# Designing a minibinder for an N-acetyltransferase domain-containing protein

The target is an N-acetyltransferase domain-containing protein.

Target sequence: MQHQTRTVLKTERLRLRTMNEHDAPFLYHMLFQDEEVMKYYPSLKDEQQTKEWIAWNQKNDRVYHTSLWIIEDKETNEPFGQSGIVLQNIEGQTELEIGYMLKKAAWGNGYAAEAAKGCLTYGFEEMKVRRMVSLIRPDNEASVKVALKMGMKKEKTISKWDQIIDVYSINRNEENGSLTK

Starting binder sequence: SKVTFNDVLKALNDPEQKKELVARARQFVAEYEDSDDDEDRQQLAIYRLALAVHNGEALDDLFR

Modelled complex:
Amino acid sequence: MQHQTRTVLKTERLRLRTMNEHDAPFLYHMLFQDEEVMKYYPSLKDEQQTKEWIAWNQKNDRVYHTSLWIIEDKETNEPFGQSGIVLQNIEGQTELEIGYMLKKAAWGNGYAAEAAKGCLTYGFEEMKVRRMVSLIRPDNEASVKVALKMGMKKEKTISKWDQIIDVYSINRNEENGSLTK
Amino acid sequence: SKVTFNDVLKALNDPEQKKELVARARQFVAEYEDSDDDEDRQQLAIYRLALAVHNGEALDDLFR
Repeated sequence: MQHQTRTVLKTERLRLRTMNEHDAPFLYHMLFQDEEVMKYYPSLKDEQQTKEWIAWNQKNDRVYHTSLWIIEDKETNEPFGQSGIVLQNIEGQTELEIGYMLKKAAWGNGYAAEAAKGCLTYGFEEMKVRRMVSLIRPDNEASVKVALKMGMKKEKTISKWDQIIDVYSINRNEENGSLTK
Repeated sequence: SKVTFNDVLKALNDPEQKKELVARARQFVAEYEDSDDDEDRQQLAIYRLALAVHNGEALDDLFR
């Protein structure tokens, strides 16, 4: 069954929308087979793994009402990459992670930071959360710069995915009551 | 009165509050799963999210 896409958020230049099966050629060729884009990841993704990635994001959207989304140019609909908010288990805690990845041709334009800040605003204002993280290999300087531009600070270093990962985080004070106080 | 996404995240990370949340989620779903009311549907989505995380349904680590 083919799923319709939904616009999740817009920024000054970008639209972030849900994934569907027709995104597989873009994700495969422009992200997951590009060795420079995937430099900080254990391996490239083949075509089947790309389809599984889309399905995983569709499941996250259905179950958790959030996922990674396709980043598009707002005017031309040219796809630039993926960004969004996903749940992660970090040392036994359920956290919301902002992720971002651009095709190489889109680098150097501030798009990753723009998309990530859009996700941050969406998480704080629409999802009403008070804390978000990004999980970044220490040597991924470009991704660290994006986290810093979002206002995140390095909180700790963990072992995850058989890698050493820095956890960057940002917290806001909560004004409303909650189940925990 | 309404449970929020943030409320669920905080409760899921506290063992005592998690038990309360799960019990409350099961009760709400049982009572309201057929409701047409928009606010009930929104609350159902949040409670179902809590149950899915509790049951481990969508925290698969599909690689970075």

All structures, and the effect of every sequence change, come from computational prediction rather than measurement.

## Helix 1, helix 3 and the C-terminal loop

The first variant combines F5Y and L59F and is predicted to bind better than the reference, the best design so far, here the starting sequence. In binder helix 1, Phe5 lies against target Leu96, Met127 and Val129. Tyr5 keeps the Met127 contact and hydrogen-bonds to the backbone of target Tyr64. In the binder's C-terminal loop, Leu59 touches target Leu87, while the larger Phe59 reaches Tyr64 too. Either the added hydroxyl or the added ring could help, and the binder also shifts, so credit cannot be assigned. Both edits are carried forward.

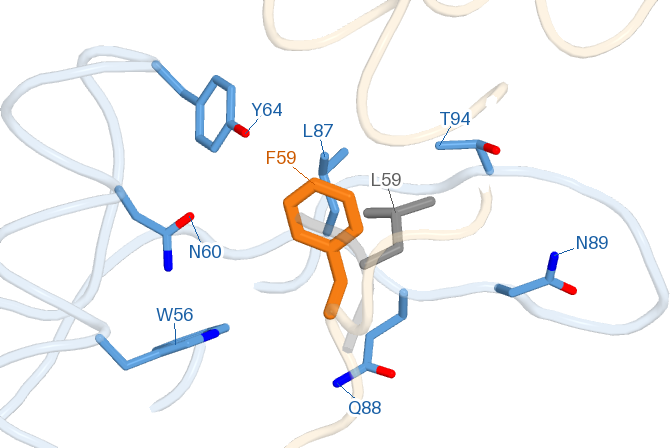
L59F near target Tyr64 and Leu87, with the old side chain gray, the new one orange and target residues blue. Dashes in these pictures mark polar contacts in a single prediction; the text counts only contacts that most of the models share.

Were the binder to take on N6D and L49S, the predicted result would be a loss of binding. Binder Asp6 stays against target Val129 and Arg130 but lacks the amide hydrogens of Asn6, and the hydrogen bond to the Arg130 backbone disappears. In helix 3, Ser49 trades leucine's contacts with target Tyr64 and Leu87 for a hydrogen bond to the target's Val63 backbone. Either loss could be responsible, and neither edit is kept.

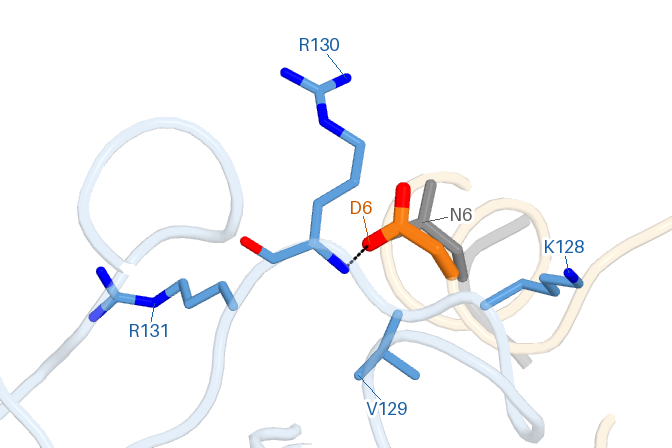
N6D beside target Lys128, Val129 and Arg130.

Following L49Y and L62D, the target is expected to be bound far more weakly than by the reference. Binder Leu49 normally meets target Tyr64 and Leu87, while binder Leu62 touches target Trp53 and hydrogen-bonds through its backbone to target Lys45. The variant cannot be placed reliably on the target, so crowding by tyrosine and an unwelcome charge from aspartate are only possibilities.

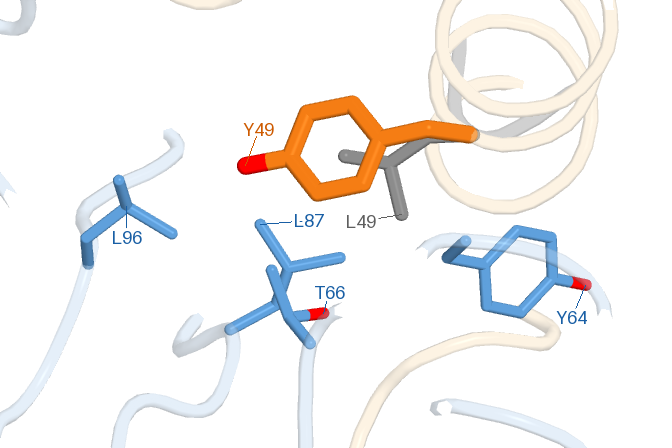
L49Y with target Tyr64, Thr66, Leu87 and Leu96.

Versus the reference, N13L is predicted to bind worse. Asn13, in binder helix 1, rests against target Gln93 and hydrogen-bonds to the backbone of target Thr94. Leu13 only grazes Gln93, and the contact between binder Leu9 and target Leu96 is among others lost. Leucine is close to asparagine in size but has no polar group, which suggests that the hydrogen bond helps seat this helix.

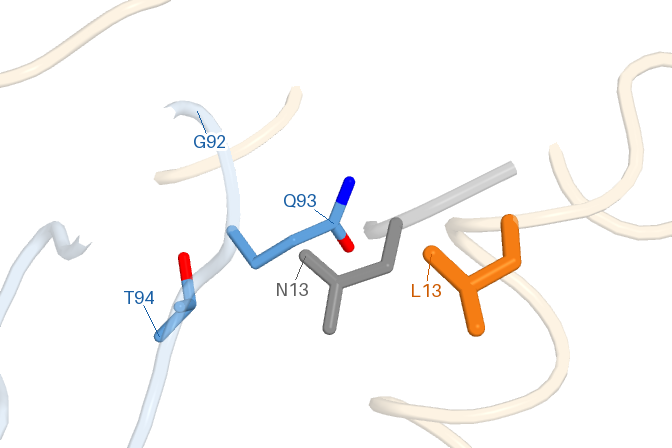
N13L beside target Gly92, Gln93 and Thr94.

Were the binder to adopt R41L and L49F, the expected result would be a large loss of binding. In helix 3, Arg41 just brushes target His65, and Leu41 finds no lasting partner. Binder Phe49 still meets target Tyr64 and Leu87, but binder Ala45 and Arg48 both lose Tyr64, and Arg48 also leaves target Val63. The bulkier ring may hold its neighbors off the surface, although a cost from R41L cannot be excluded.

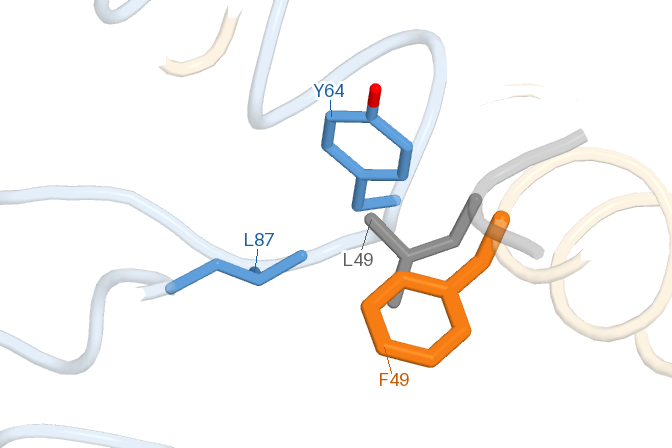
L49F with target Tyr64 and Leu87.

Following F59R, the target is predicted to be bound less well than by the reference. Binder Phe59 lies against target Tyr64 and Leu87, whereas Arg59 makes only glancing contact with target Trp56. The hydrogen bond from binder Glu57 to target Tyr64 also goes. A flexible, charged side chain is probably a poor substitute for a ring on this largely nonpolar patch, and Phe59 stays.

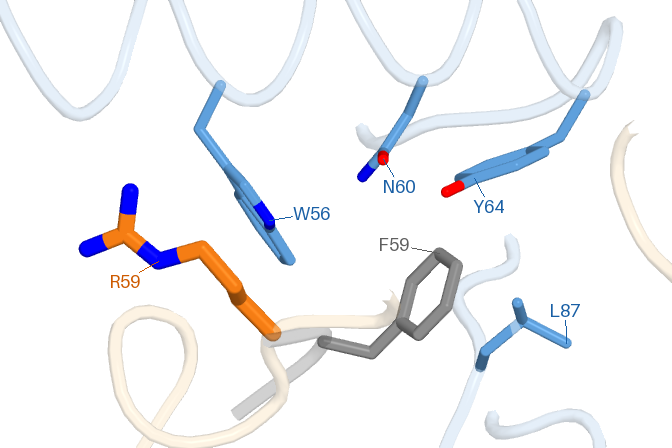
F59R among target Trp56, Asn60, Tyr64 and Leu87.

## The helices facing target Tyr64 and Thr94

Versus the reference, the variant with Q42L and R48L is predicted to bind far worse. Both positions lie in binder helix 3, where Gln42 skims target His65 and Arg48 lies along target Val63 and Tyr64. No dependable arrangement of the complex emerges with the two leucines. Both edits replace polar side chains with hydrophobic ones, but the original contacts do not explain so large a drop.

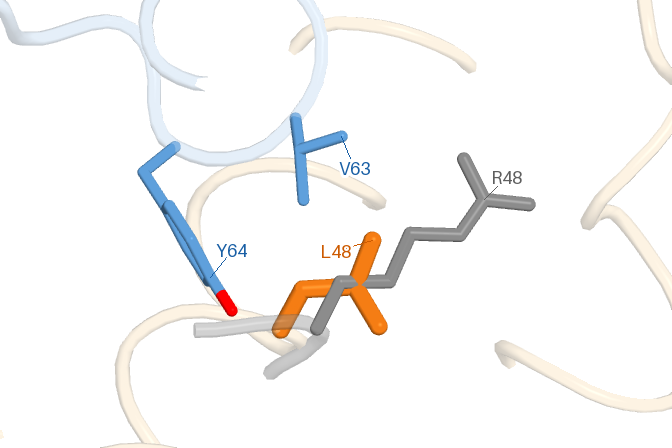
R48L beside target Val63 and Tyr64.

Were the binder to take on Y5R and Q42K, predicted binding would fall sharply. The edits remove binder Tyr5, with its hydrogen bond to the target's Tyr64 backbone and its contact with target Met127, and binder Gln42, which hardly reaches target His65. The variant's position on the target is uncertain. Arginine plausibly fits poorly where both phenylalanine and tyrosine are accommodated, but the new lysine may contribute.

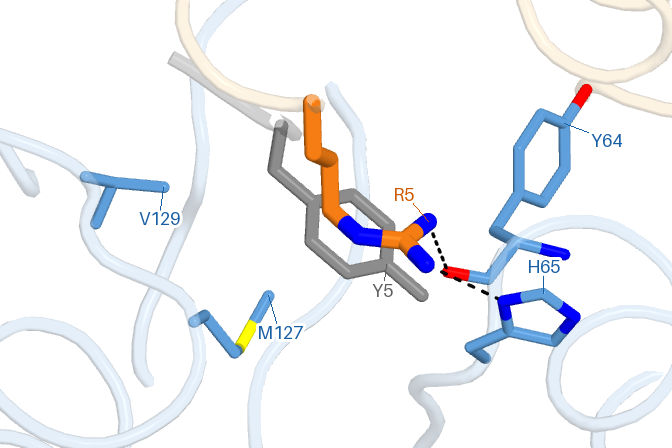
Y5R with target Tyr64, His65, Met127 and Val129.

Following L9S and E57D, the target is expected to be bound about as well as by the reference. Binder Leu9 touches target Thr94 and Leu96, and Glu57, in the binder's loop, forms a salt bridge with target Lys59 and a hydrogen bond with target Tyr64. In the variant the binder moves: Ser9 hydrogen-bonds to the target's Lys128 backbone, and the Asp57 backbone to target Thr94. Binder Tyr5 and Asn6 lose their bonds to the target backbone. The new contacts seem to offset the losses, and the reference is retained.

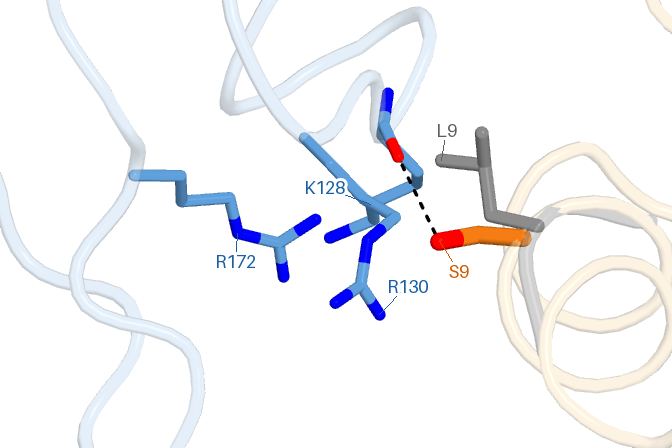
L9S near target Lys128, Arg130 and Arg172, with the old binder laid onto the new pose.

Compared with the reference, the pairing of L49A and A52L is predicted to bind far worse. Binder Leu49 and Ala52 sit about a turn apart in helix 3, both against target Tyr64, with Leu49 also reaching target Leu87. Exchanging them leaves the composition unchanged but yields no trustworthy model of the complex. The surface may need the large and small side chains in their original order.

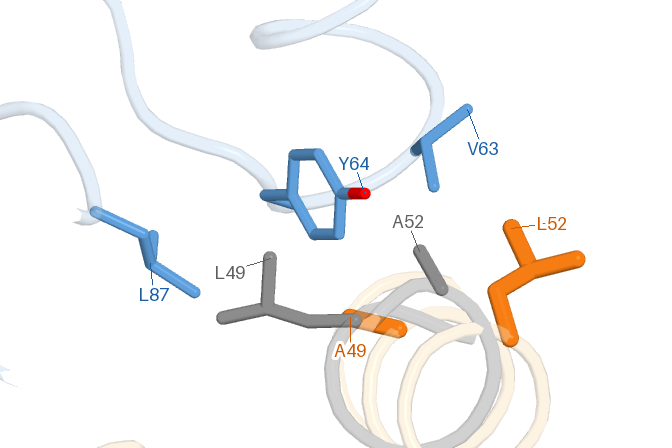
L49A and A52L with target Val63, Tyr64 and Leu87.

Were the binder to carry R48M and F59A, the computed result would be a large loss of binding. In the reference, binder Arg48 contacts target Val63 and Tyr64, and binder Phe59 covers target Tyr64 and Leu87. The variant's contacts are too uncertain to read. Alanine cannot fill the space of a phenyl ring, an explanation consistent with F59R, though R48M may share the blame.

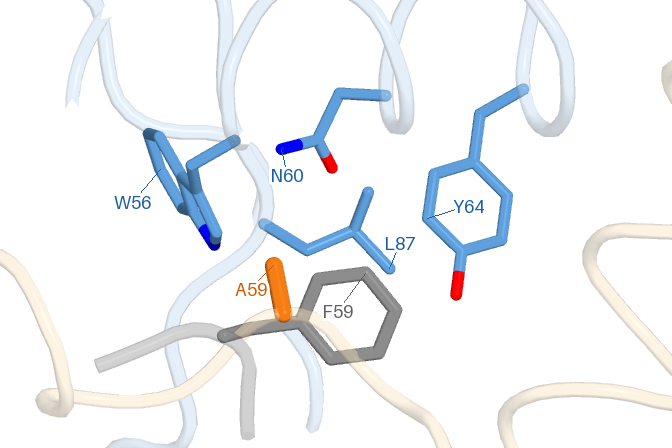
F59A among target Trp56, Asn60, Tyr64 and Leu87.

Following N13L and V53Y, the target is predicted to be bound much less well than by the reference. Binder Asn13 and Val53 ordinarily converge on target Thr94, the first bonding to its backbone and the second touching it from helix 3. The variant has no well-defined placement. Since N13L alone does less harm, the large tyrosine probably adds a penalty, perhaps by crowding Thr94.

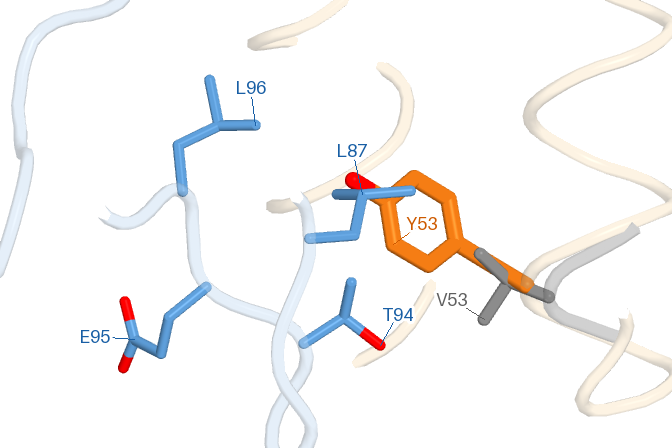
V53Y near target Leu87, Thr94 and Leu96, with the variant laid onto the earlier design's pose.

Versus the reference, Q42H with A45M is predicted to bind about equally well. Binder His42 gives up glutamine's faint contact with target His65. Binder Met45 touches His65 but not target Tyr64, whereas Ala45 touches both. Binder Arg48 loses target Val63 and Tyr64, while contacts appear elsewhere, including binder Val53 against Tyr64. These exchanges apparently balance, and neither edit is carried forward.

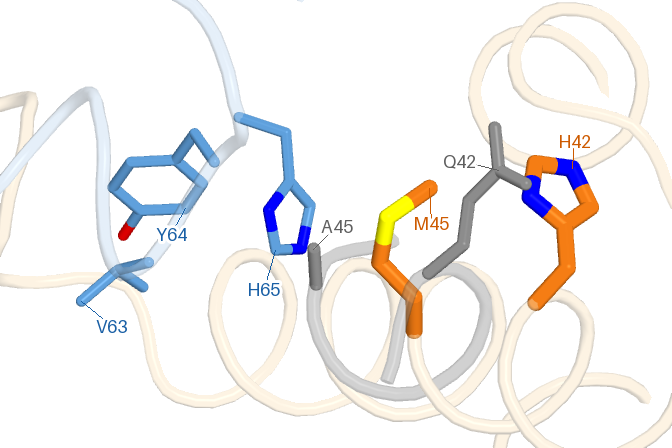
A45M and Q42H beside target Val63, Tyr64 and His65.

Were the binder to take on R48E, the expected result would be essentially no change in binding. Unlike Arg48, which lies against target Val63 and Tyr64, Glu48 has no persistent partner. The binder shifts, bringing its Tyr5 to target Leu96, its Leu9 to target Val129 and its Val53 to target Tyr64. Tolerance of a charge reversal suggests that losing arginine's contacts does not by itself explain the earlier pairs containing R48L or R48M. The reference keeps Arg48.

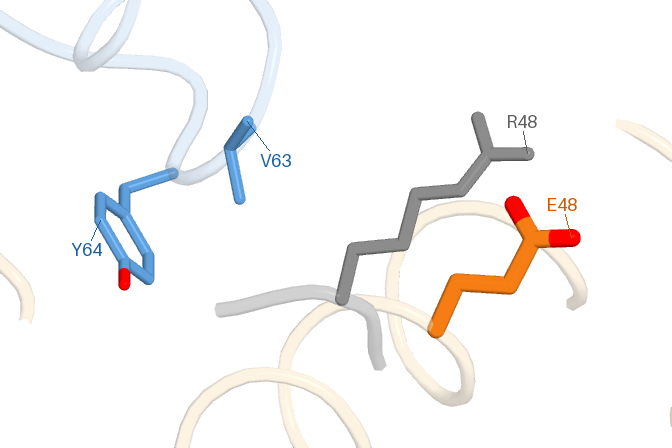
R48E beside target Val63 and Tyr64.

Following L9I, the target is predicted to be bound far better than by the reference. In binder helix 1, Ile9 touches the same target residues as Leu9, Thr94 and Leu96, and the only addition is a contact between binder Asn13 and Thr94. The contacts alone do not account for the size of the gain. Isoleucine branches closer to the backbone than leucine, and that shape may fit this surface more snugly. This variant becomes the reference.

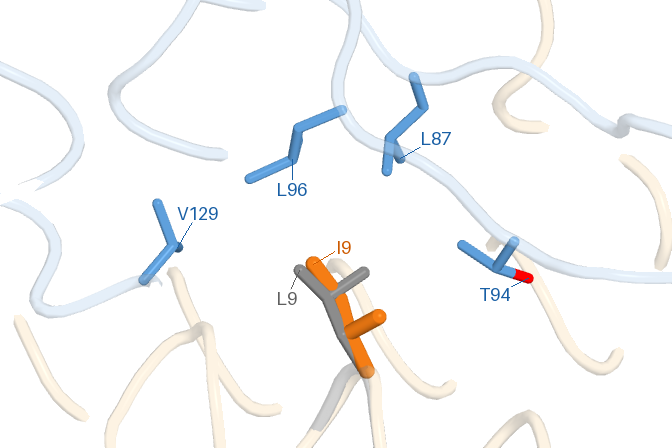
L9I with target Leu87, Thr94, Leu96 and Val129.

## The C-terminal loop and the helix contacts

Versus the reference, N13L with L62V is predicted to bind far worse. Binder Asn13 now lies against target Gln93 and Thr94 while bonding to the Thr94 backbone. Binder Leu62 touches target Trp56, and its backbone bonds to target Lys45. The variant cannot be positioned with confidence. Loss of the asparagine's hydrogen bond is again a likely factor, and the shorter valine may also fall short of the tryptophan.

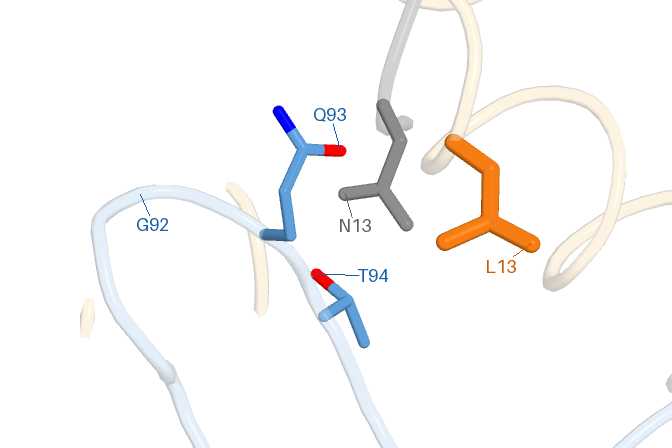
N13L next to target Gly92, Gln93 and Thr94.

Were the binder to adopt A58I and L62Y, the predicted result would be an improvement in binding. In the loop, Ala58 only skims target Trp56, Asn60 and Leu87, whereas Ile58 settles against target Tyr64 and Leu87. Binder Tyr62 leaves leucine's partners, target Lys45 and Trp56, for the aromatic target residues Tyr41 and Trp161. Binder Phe63 loses contacts, but binder Asp60 now touches target Val86 and hydrogen-bonds through its backbone to target Leu87 and Gln88. Fuller nonpolar packing and the new backbone bonds probably outweigh the losses. Neither edit is tested alone, and both are carried forward.

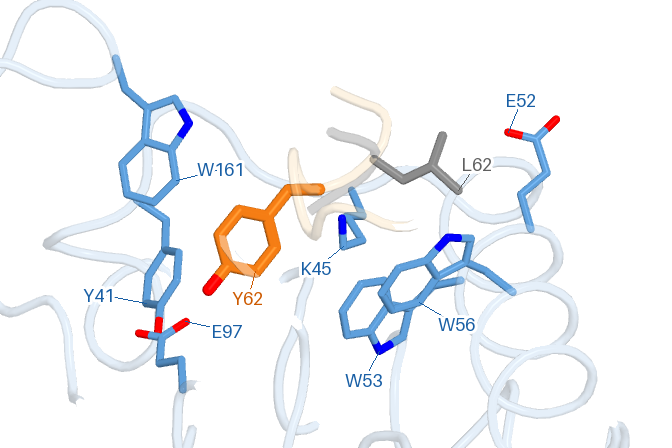
L62Y among target Tyr41, Lys45, Trp56 and Trp161.

Following L49E and F59L, the target is expected to be bound far more weakly than by the reference. Binder Glu49 touches target Val63 in place of Tyr64 and Leu87. Binder Phe59, which in this reference lies along target Leu87, Gln88 and Asn89, gives way to a leucine that meets target Lys59, Asn60 and Tyr64. The binder shifts, and its Tyr5 loses both its hydrogen bond and its contact with target Met127. A carboxylate that avoids the nonpolar patch could drive this movement, though the missing ring may matter too. Neither edit is kept.

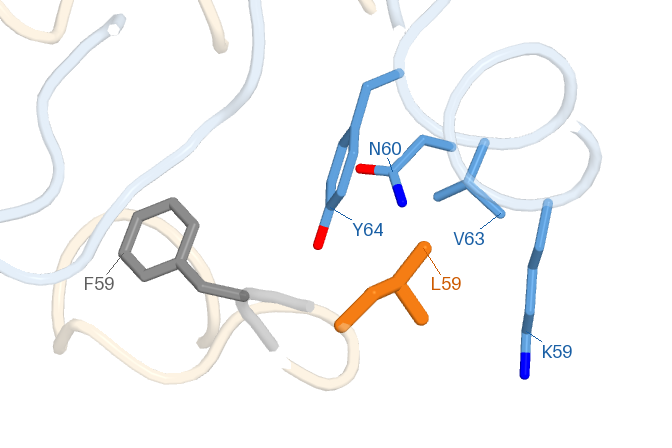
F59L near target Lys59, Asn60 and Tyr64, with the old binder laid onto the new pose.

## The interface as a whole

The best design overall carries F5Y, L9I, A58I, L59F and L62Y. It is predicted to bind far better than the starting sequence, and its interface is modelled with confidence.

Final binder sequence: SKVTYNDVIKALNDPEQKKELVARARQFVAEYEDSDDDEDRQQLAIYRLALAVHNGEIFDDYFR

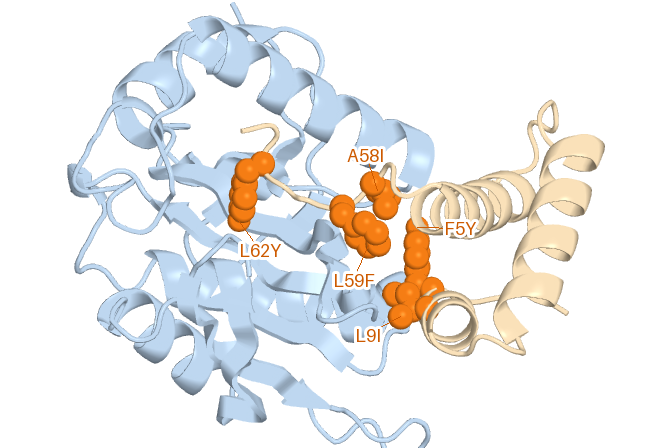
The whole final complex, with the target pale blue, the binder pale orange and the side chains that differ from the start as orange spheres.

In binder helix 1, the predictions favor isoleucine at position 9, against target Thr94 and Leu96, and asparagine at position 13, bonded to the Thr94 backbone. Single edits support both. With support only from paired edits, they also favor the hydrogen-bond donors Tyr5 and Asn6, which reach the target backbone at Tyr64 and Arg130 respectively.

Around target Tyr64 and Leu87, the predictions favor nonpolar cover from the binder: leucine at position 49, a small alanine at 52, isoleucine at 58 and a phenyl ring at 59. Every variant that replaces Leu49 has weaker predicted binding, although each carries a second edit. Farther along the binder's loop, an aromatic Tyr62 facing target Tyr41 and Trp161 is favored in company with Ile58. Binder positions 42, 45 and 48 accept some substitutions without benefit.

The predictions argue against trading the hydrogen bond of binder Asn13 for a leucine or putting arginine at position 59. Less certainly, they disfavor charge at binder positions 5, 49 and 62, extra bulk at 49, 52 and 53, and small side chains at 49 and 59 that would leave the target's nonpolar patch uncovered.